Designing a minibinder against the chaperone modulator CbpM

A lone methionine marks the binding site on CbpM, a chaperone modulator from Flavobacteriaceae. It sits at the end of a helix, just before a short loop that leads into a long helix lined with aliphatic side chains. The starting binder was a 75-residue, three-helix protein. Every structure and outcome described here was computed by a predictive model, and none was measured in a laboratory.

Target sequence, possibly one domain of the protein: MTTSYNIKVSTFCNSHGIATSLLDSLVEYELVHIEVIESEPYLAQEELPKVEKLIRLHQDMGINPEGIQAIDHLLNRVIDLQKEVHNLKSRLNRYDS

Starting binder: SRALERYLGLEGAKVNTPEGMRAVVRSAAAYLNERFEEVREEVSEEDREEVDRSRERNLRELDELGEELVEMIEQ

The predicted pose of the binder on its target:
Amino acid sequence: MTTSYNIKVSTFCNSHGIATSLLDSLVEYELVHIEVIESEPYLAQEELPKVEKLIRLHQDMGINPEGIQAIDHLLNRVIDLQKEVHNLKSRLNRYDS
Amino acid sequence: SRALERYLGLEGAKVNTPEGMRAVVRSAAAYLNERFEEVREEVSEEDREEVDRSRERNLRELDELGEELVEMIEQ
């Protein structure tokens, strides 16, 4: 069974009007994962929402790849901490009730 | 989320420099501090010390992350 809806990296970059070097940087920083199939790099369909978000940061806000890496880490951590705050509230109130 | 990105004021000039990254981290700390204060007001006084300890730990961890991110930018 073919389980993957993959897009060739070159096709993706051409469609979005971006240089492949940008995508290469995101892969190097482990922000995006690719698969090599028959010596060609592919993006899994599941990765597309994240890749498109990172491209928006670059194109719309002028953040370079190093800044993108840093901001991705920061946002993920803030989101996780926000969940911890929510969970703390829930835990404390459940025990009081 | 897009709301958090807007709150932090993510702009290329800010994020692409050590000074800008520190400012963004400071804004993130303020955001989280507000979330902890909201919880602190909603729990019993007995539980507020635990909220305060959690806040101190998490804000310290965020500050440490911020220094790592600044080093990442300075390369």

The binder's first helix and the following loop lay near that methionine, the target's Met61, while its second and third helices ran along the target from Ala70 to Leu92. Each design was made from the best one so far, the incumbent, and compared with it. All substitutions were in the binder.

The first design combined D47E, E50R and L69Q, and computed binding fell sharply. The binder's Asp47, Glu50 and Leu69 had rested against the target's Leu92, Leu88, and Ala70 and Leu74, respectively. The variant could not be placed reliably. A polar glutamine may have suited the nonpolar patch poorly, but its effect was not isolated.

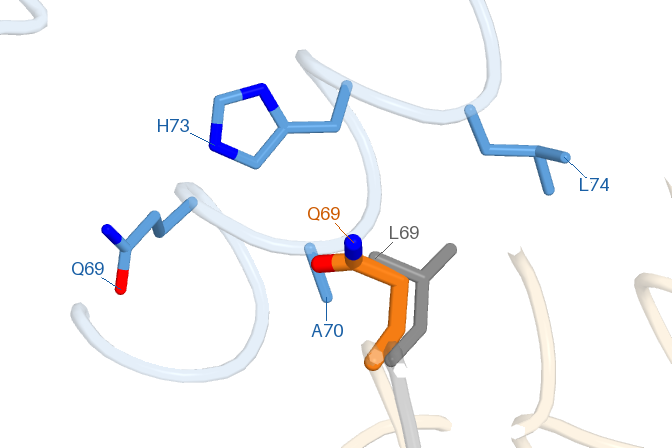
L69Q near the target's Gln69, Ala70, His73 and Leu74, with the variant laid onto the earlier pose, the old side chain in gray, the new in orange and target residues in blue. Only one of the repeated predictions is pictured each time, with dashes for its possible hydrogen bonds; the description keeps to bonds found in a majority of the models.

With L4M, V15S, D47M and E61R, the modelled interaction became much weaker, and no dependable arrangement emerged. The binder's Leu4 had touched the target's Leu75 and Val78, and its Val15 the target's Ile63, Gly67 and Ile71. Serine offered less nonpolar surface, while E61R put a positive charge where a salt bridge to the target's Arg77 had been. Either could have contributed.

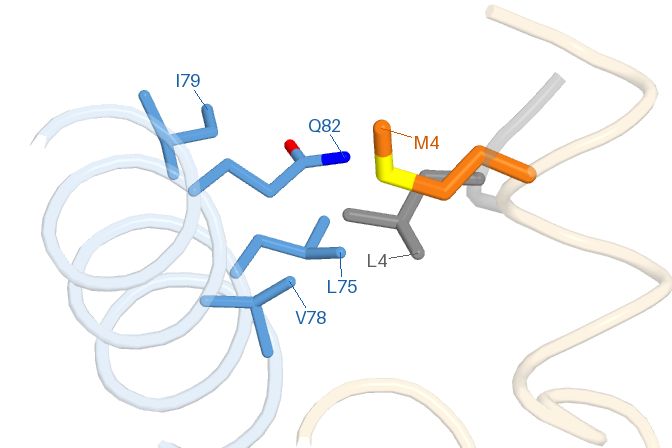
L4M with the target's Leu75, Val78, Ile79 and Gln82.

R2M, R35M, E50Q and I73M together left computed binding about level. The binder's Met2 replaced a like-charge encounter with packing against the target's Arg56, Leu57 and Met61, and Met35 reached the target's Gln82 and Val85. Residues 50 and 73, however, loosened their hold. Gains and losses may have cancelled, and the starting binder remained the incumbent.

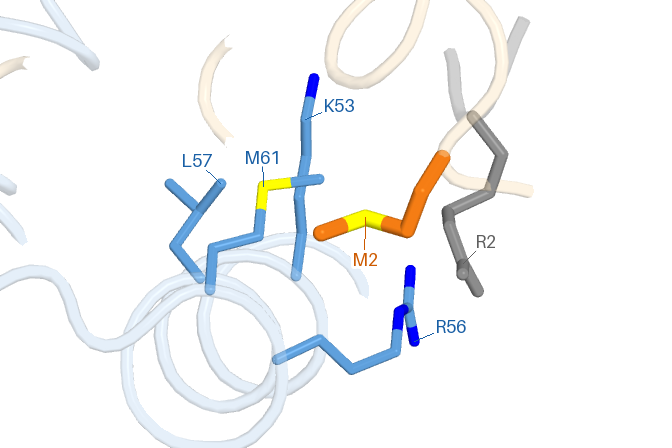
R2M with the target's Lys53, Arg56, Leu57 and Met61.

The next design carried R2Y, N58H and E74L, and the modelled interaction grew stronger. The binder's Tyr2 packed against the target's Arg56, Asp60 and Met61 and hydrogen-bonded to the first two. His58 kept asparagine's contact with the target's Leu81 and added a hydrogen bond to Glu84, a plausible use for a ring that is both flat and polar. Leu74 of the binder made no lasting contact. All three were carried forward in the new incumbent.

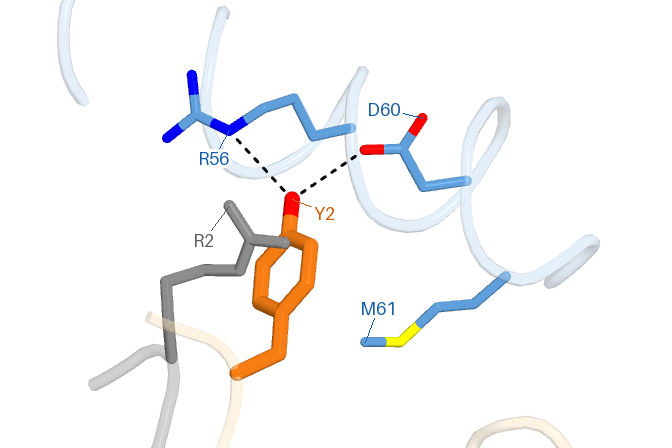
R2Y with the target's Arg56, Asp60 and Met61.

Computed binding went down with M21Q, E56R and H58N. The binder's Met21 had nestled against the target's Ile71, which glutamine only grazed. The restored Asn58 still met the target's Leu81 and hydrogen-bonded to Arg77 and Glu84, and binder residue 56 stayed clear of the interface. Lost nonpolar packing was thus a plausible, though unproven, cause.

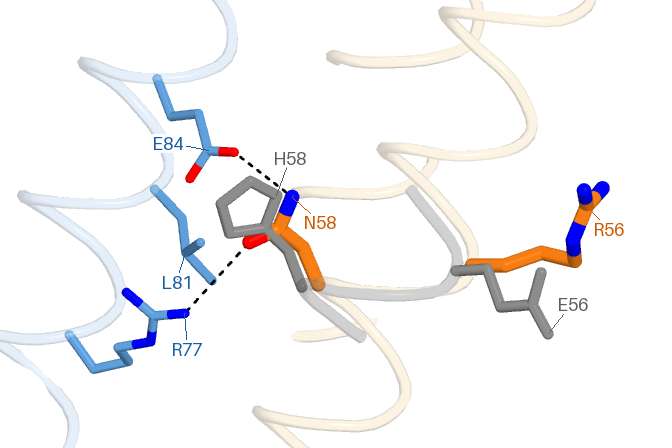
H58N and E56R with the target's Arg77, Leu81 and Glu84.

S44V alone made no appreciable difference to the modelled interaction. Valine reached the target's Asp96, where serine had made no regular contact, but a nonpolar group probably gained little beside a carboxylate. The substitution was not kept.

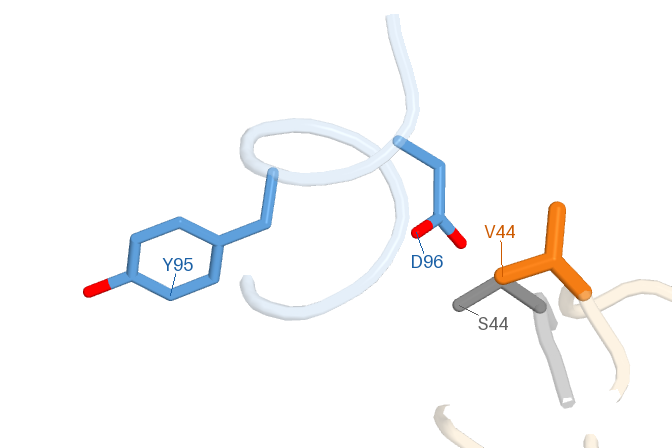
S44V with the target's Tyr95 and Asp96.

L8Y, E50R and M72V brought a steep drop in computed binding and left the binder's position uncertain. Its Leu8 had only brushed the target's Leu75, but Glu50 had paired with the target's Arg91, which an arginine would be expected to repel. Valine also had less reach than Met72, which had spanned the target's Gln69, Ala70 and His73.

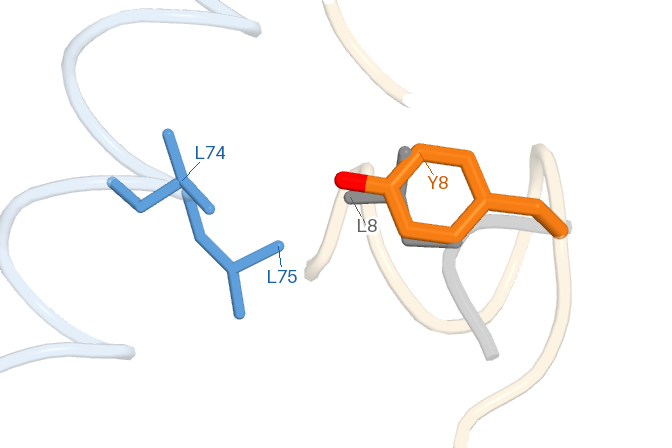
L8Y near the target's Leu74 and Leu75, with the variant laid onto the earlier pose.

Under L8F, L32K, D47H and I73A, the modelled interaction weakened greatly, again without a trustworthy placement. The binder's Leu32 had lain against the target's Val78 and Leu81, an unwelcoming surface for a charged lysine. Its Asp47 and Ile73 had touched the target's Leu92 and Ala70, so there were several possible sources of damage.

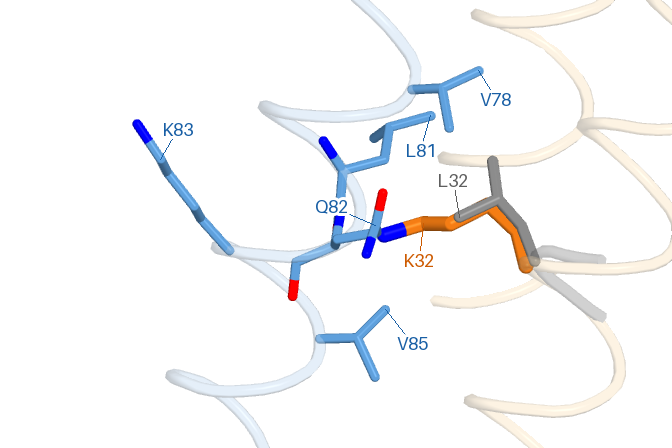
L32K near the target's Val78, Leu81, Gln82, Lys83 and Val85, with the variant laid onto the earlier pose.

L8H was tested by itself, and computed binding dropped a long way. Histidine gave up only a glancing contact with the target's Leu75, but the binder's Leu4, Glu5 and Leu10 lost their packing on the target's Val78, Leu75 and Ile71, respectively. Leucine apparently held this part of the binder in place in a way that a ring could not, a reading consistent with the earlier tyrosine and phenylalanine designs.

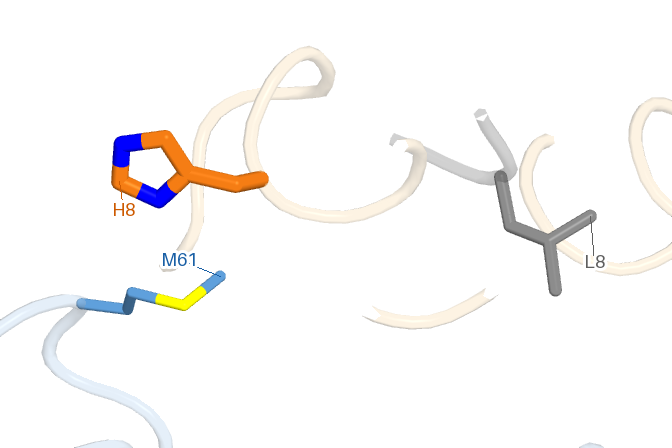
L8H near the target's Met61, with the old binder laid onto the new pose.

E5D, N16S and R35A made the modelled interaction far weaker, and the model found no convincing complex. The binder's Glu5 had touched the target's Met61 and Leu75, and Asn16 had hydrogen-bonded to the backbone of the target's Asn64. All three replacements were shorter and may have fallen short of their partners.

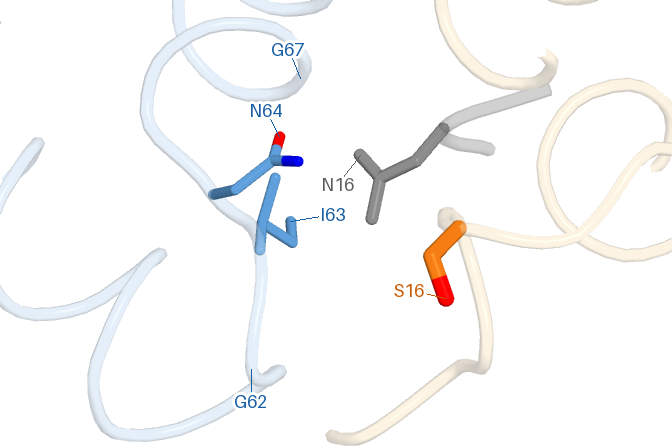
N16S with the target's Gly62, Ile63, Asn64 and Gly67.

With G12Q alone, computed binding went up. Neither residue held a persistent contact with the target, although the binder's nearby Leu10 now packed against the target's Met61. Replacing a flexible glycine may have settled the loop, but the contacts did not establish this. The design became the incumbent.

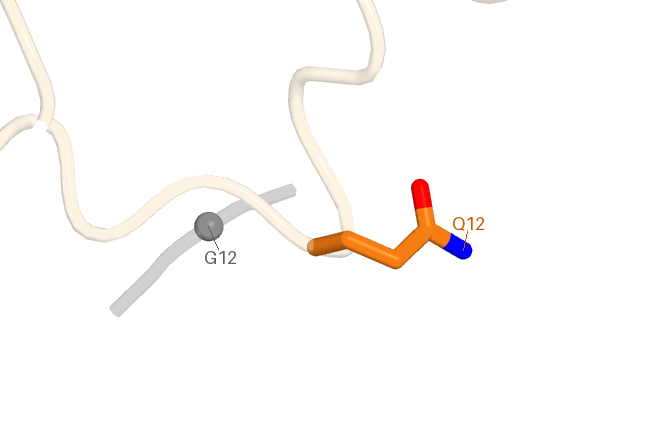
G12Q, with no target residue close enough to be drawn.

Y2R, A30E, D47G and D63A then strengthened the modelled interaction. The binder's Tyr2 had by now drifted out of contact, and the restored arginine lay against the target's Arg56 despite their shared charge. The binder's Glu5 switched its salt bridge from the target's Lys53 to Arg56. Gly47 removed a negative charge near the target's Asp96, which may have outweighed reduced packing on Leu92. Binder residues 30 and 63 stayed off the interface. No substitution could be credited separately, and all four passed into the new incumbent.

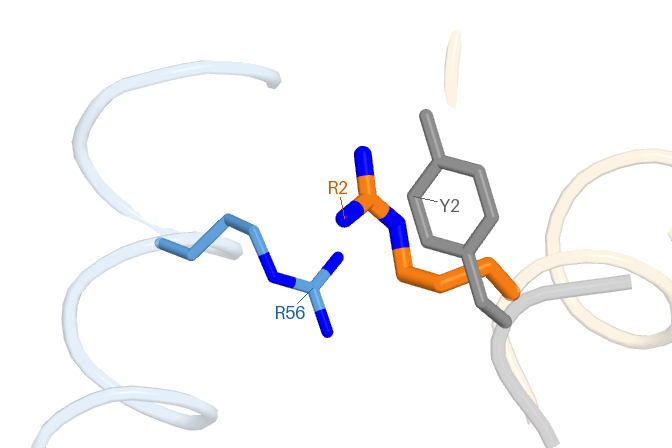
Y2R with the target's Arg56.

Computed binding held steady with K14D, R35V and F36A. The binder's Val35 took up packing on the target's Val85 as Ala36 largely relinquished it, suggesting an even exchange between neighbours. Residue 14 had no regular target partner. The incumbent stayed.

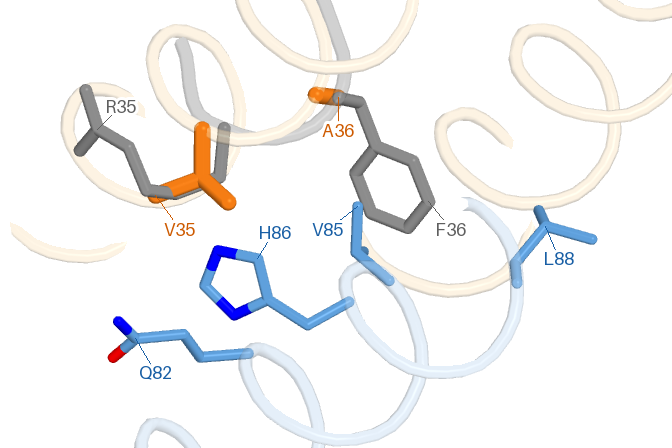
R35V and F36A with the target's Gln82, Val85, His86 and Leu88.

A design with L4Q, A28V, L32E and E42Q sent computed binding far down. The binder's Gln4 retained little of leucine's packing on the target's Leu75 and Val78, and Gln42 lost the salt bridge to the target's Lys89. Glu32 paired with the target's Arg77 but left Val78, while Val28 changed little. The new ion pair apparently could not repay the combined losses.

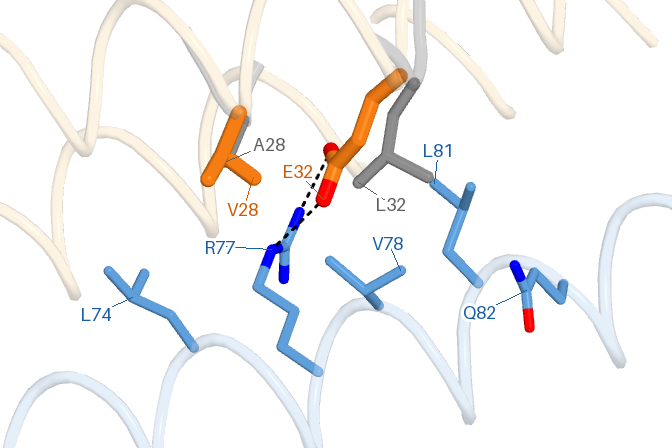
L32E and A28V with the target's Leu74, Arg77, Val78, Leu81 and Gln82.

F36V on its own weakened the modelled interaction. Valine still touched the target's Val85, but elsewhere the binder's Leu32 lost the target's Val78 and its Ser44 lost a backbone hydrogen bond to Asp96. Smaller size was an insufficient explanation, since alanine had been tolerated in combination. Valine's branching close to the backbone may instead have disturbed the helix.

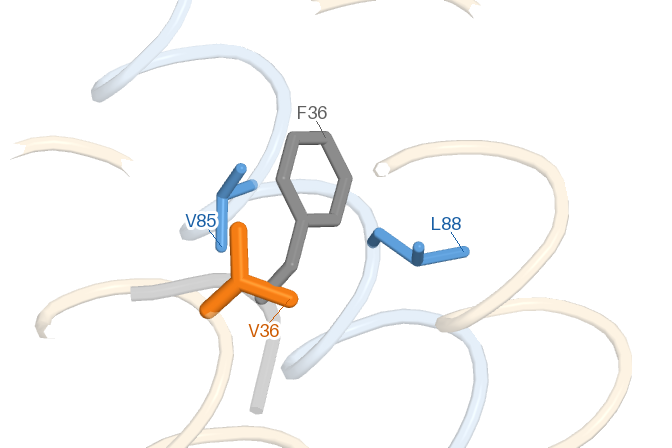
F36V with the target's Val85 and Leu88.

When R35V was made alone, computed binding declined. The binder's Val35 packed on the target's Val85, which arginine had merely skimmed, so the contacts did not explain the loss. The same substitution had been tolerated alongside K14D and F36A, suggesting that its cost depended on its surroundings.

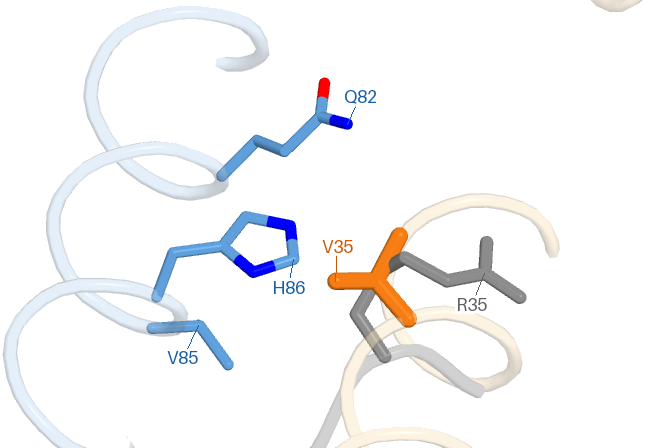
R35V with the target's Gln82, Val85 and His86.

The modelled interaction was much weaker with E11F, F36M and H58N. The binder's Phe11 packed on the target's Met61, and Met36 preserved contact with Val85. However, Asn58 lacked histidine's hydrogen bond to the target's Glu84, and the binder's Asn16 lost its backbone bond to Gly62 and its packing on Ile63. The new aromatic group may have displaced the loop, though this was not tested separately.

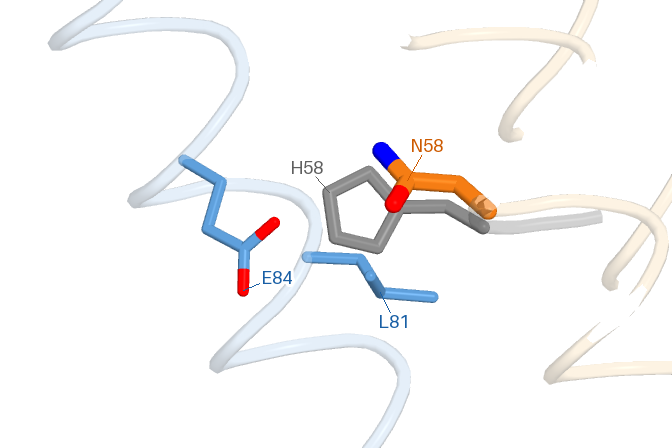
H58N with the target's Leu81 and Glu84.

K14D, N33S and F36A left the modelled interaction essentially unchanged and were not kept. Binder residues 14 and 33 stayed away from the target, and Ala36 scarcely reached the target's Val85. New contacts elsewhere, including a salt bridge from the binder's Glu61 to the target's Arg77, may have compensated for the missing ring.

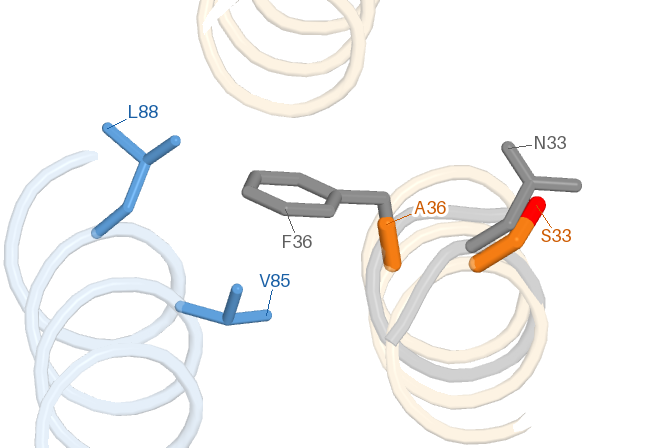
F36A and N33S with the target's Val85 and Leu88.

R2K, E42M, L65I and I73L lowered computed binding substantially. The binder's Met42 could pack against the target's Lys89 but could not form glutamate's salt bridge, and Lys2 made only faint contact with the target's Arg56. Ile65 kept its contact with the target's Arg77, and Leu73 reached Glu66. The lost ion pair was one reasonable suspect.

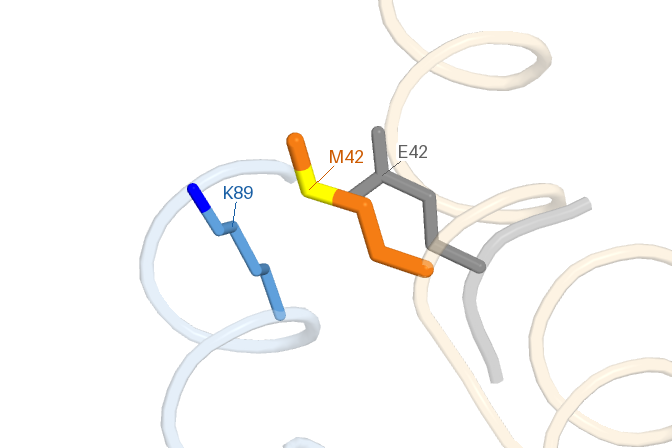
E42M with the target's Lys89.

The best design overall was the incumbent formed by Y2R, A30E, D47G and D63A. With position 2 back to arginine, it differed from the start by G12Q, A30E, D47G, N58H, D63A and E74L. Its predicted binding was far stronger than that of the starting binder, and its interface was modelled with confidence.

Final binder: SRALERYLGLEQAKVNTPEGMRAVVRSAAEYLNERFEEVREEVSEEGREEVDRSRERHLRELAELGEELVEMILQ

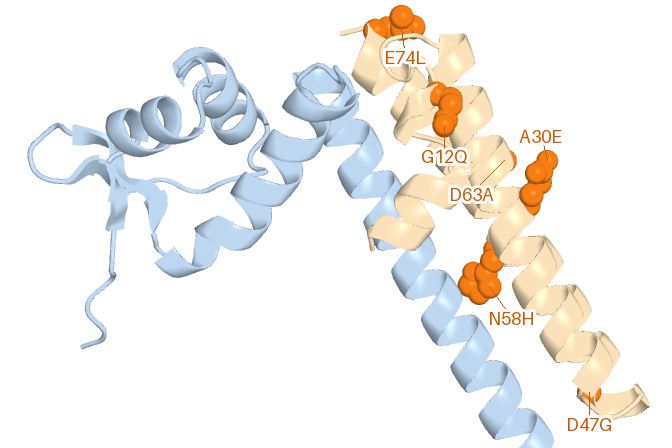
The final complex, with the target in pale blue, the binder in pale orange and side chains that differ from the start as orange spheres.

The predictions favored continuous nonpolar cover along the target's long helix. The binder's Leu10, Val15 and Met21 gathered around the target's Ile71, and its Leu4, Tyr31 and Leu32 around Val78. Leu69 and Met72 covered the target's Ala70, while Val39 and Val43 met Val85 and Leu92. Two less obvious preferences had the support of single substitutions: leucine over histidine at binder position 8, and glutamine over glycine at 12.

Around this core, the favored design supplied matched polar partners: Asn16 for the backbone of the target's loop, His58 for its Glu84, and glutamates at 5, 42 and 50 for its Arg56, Lys89 and Arg91. The predictions argued against rings at binder position 8 and a lone valine substitution at 35 or 36. Less certainly, because these changes came in groups, they also disfavored polar replacements at 4, 15, 21, 32 and 69, larger residues at 47, arginine at 50 and loss of the negative charge at 42.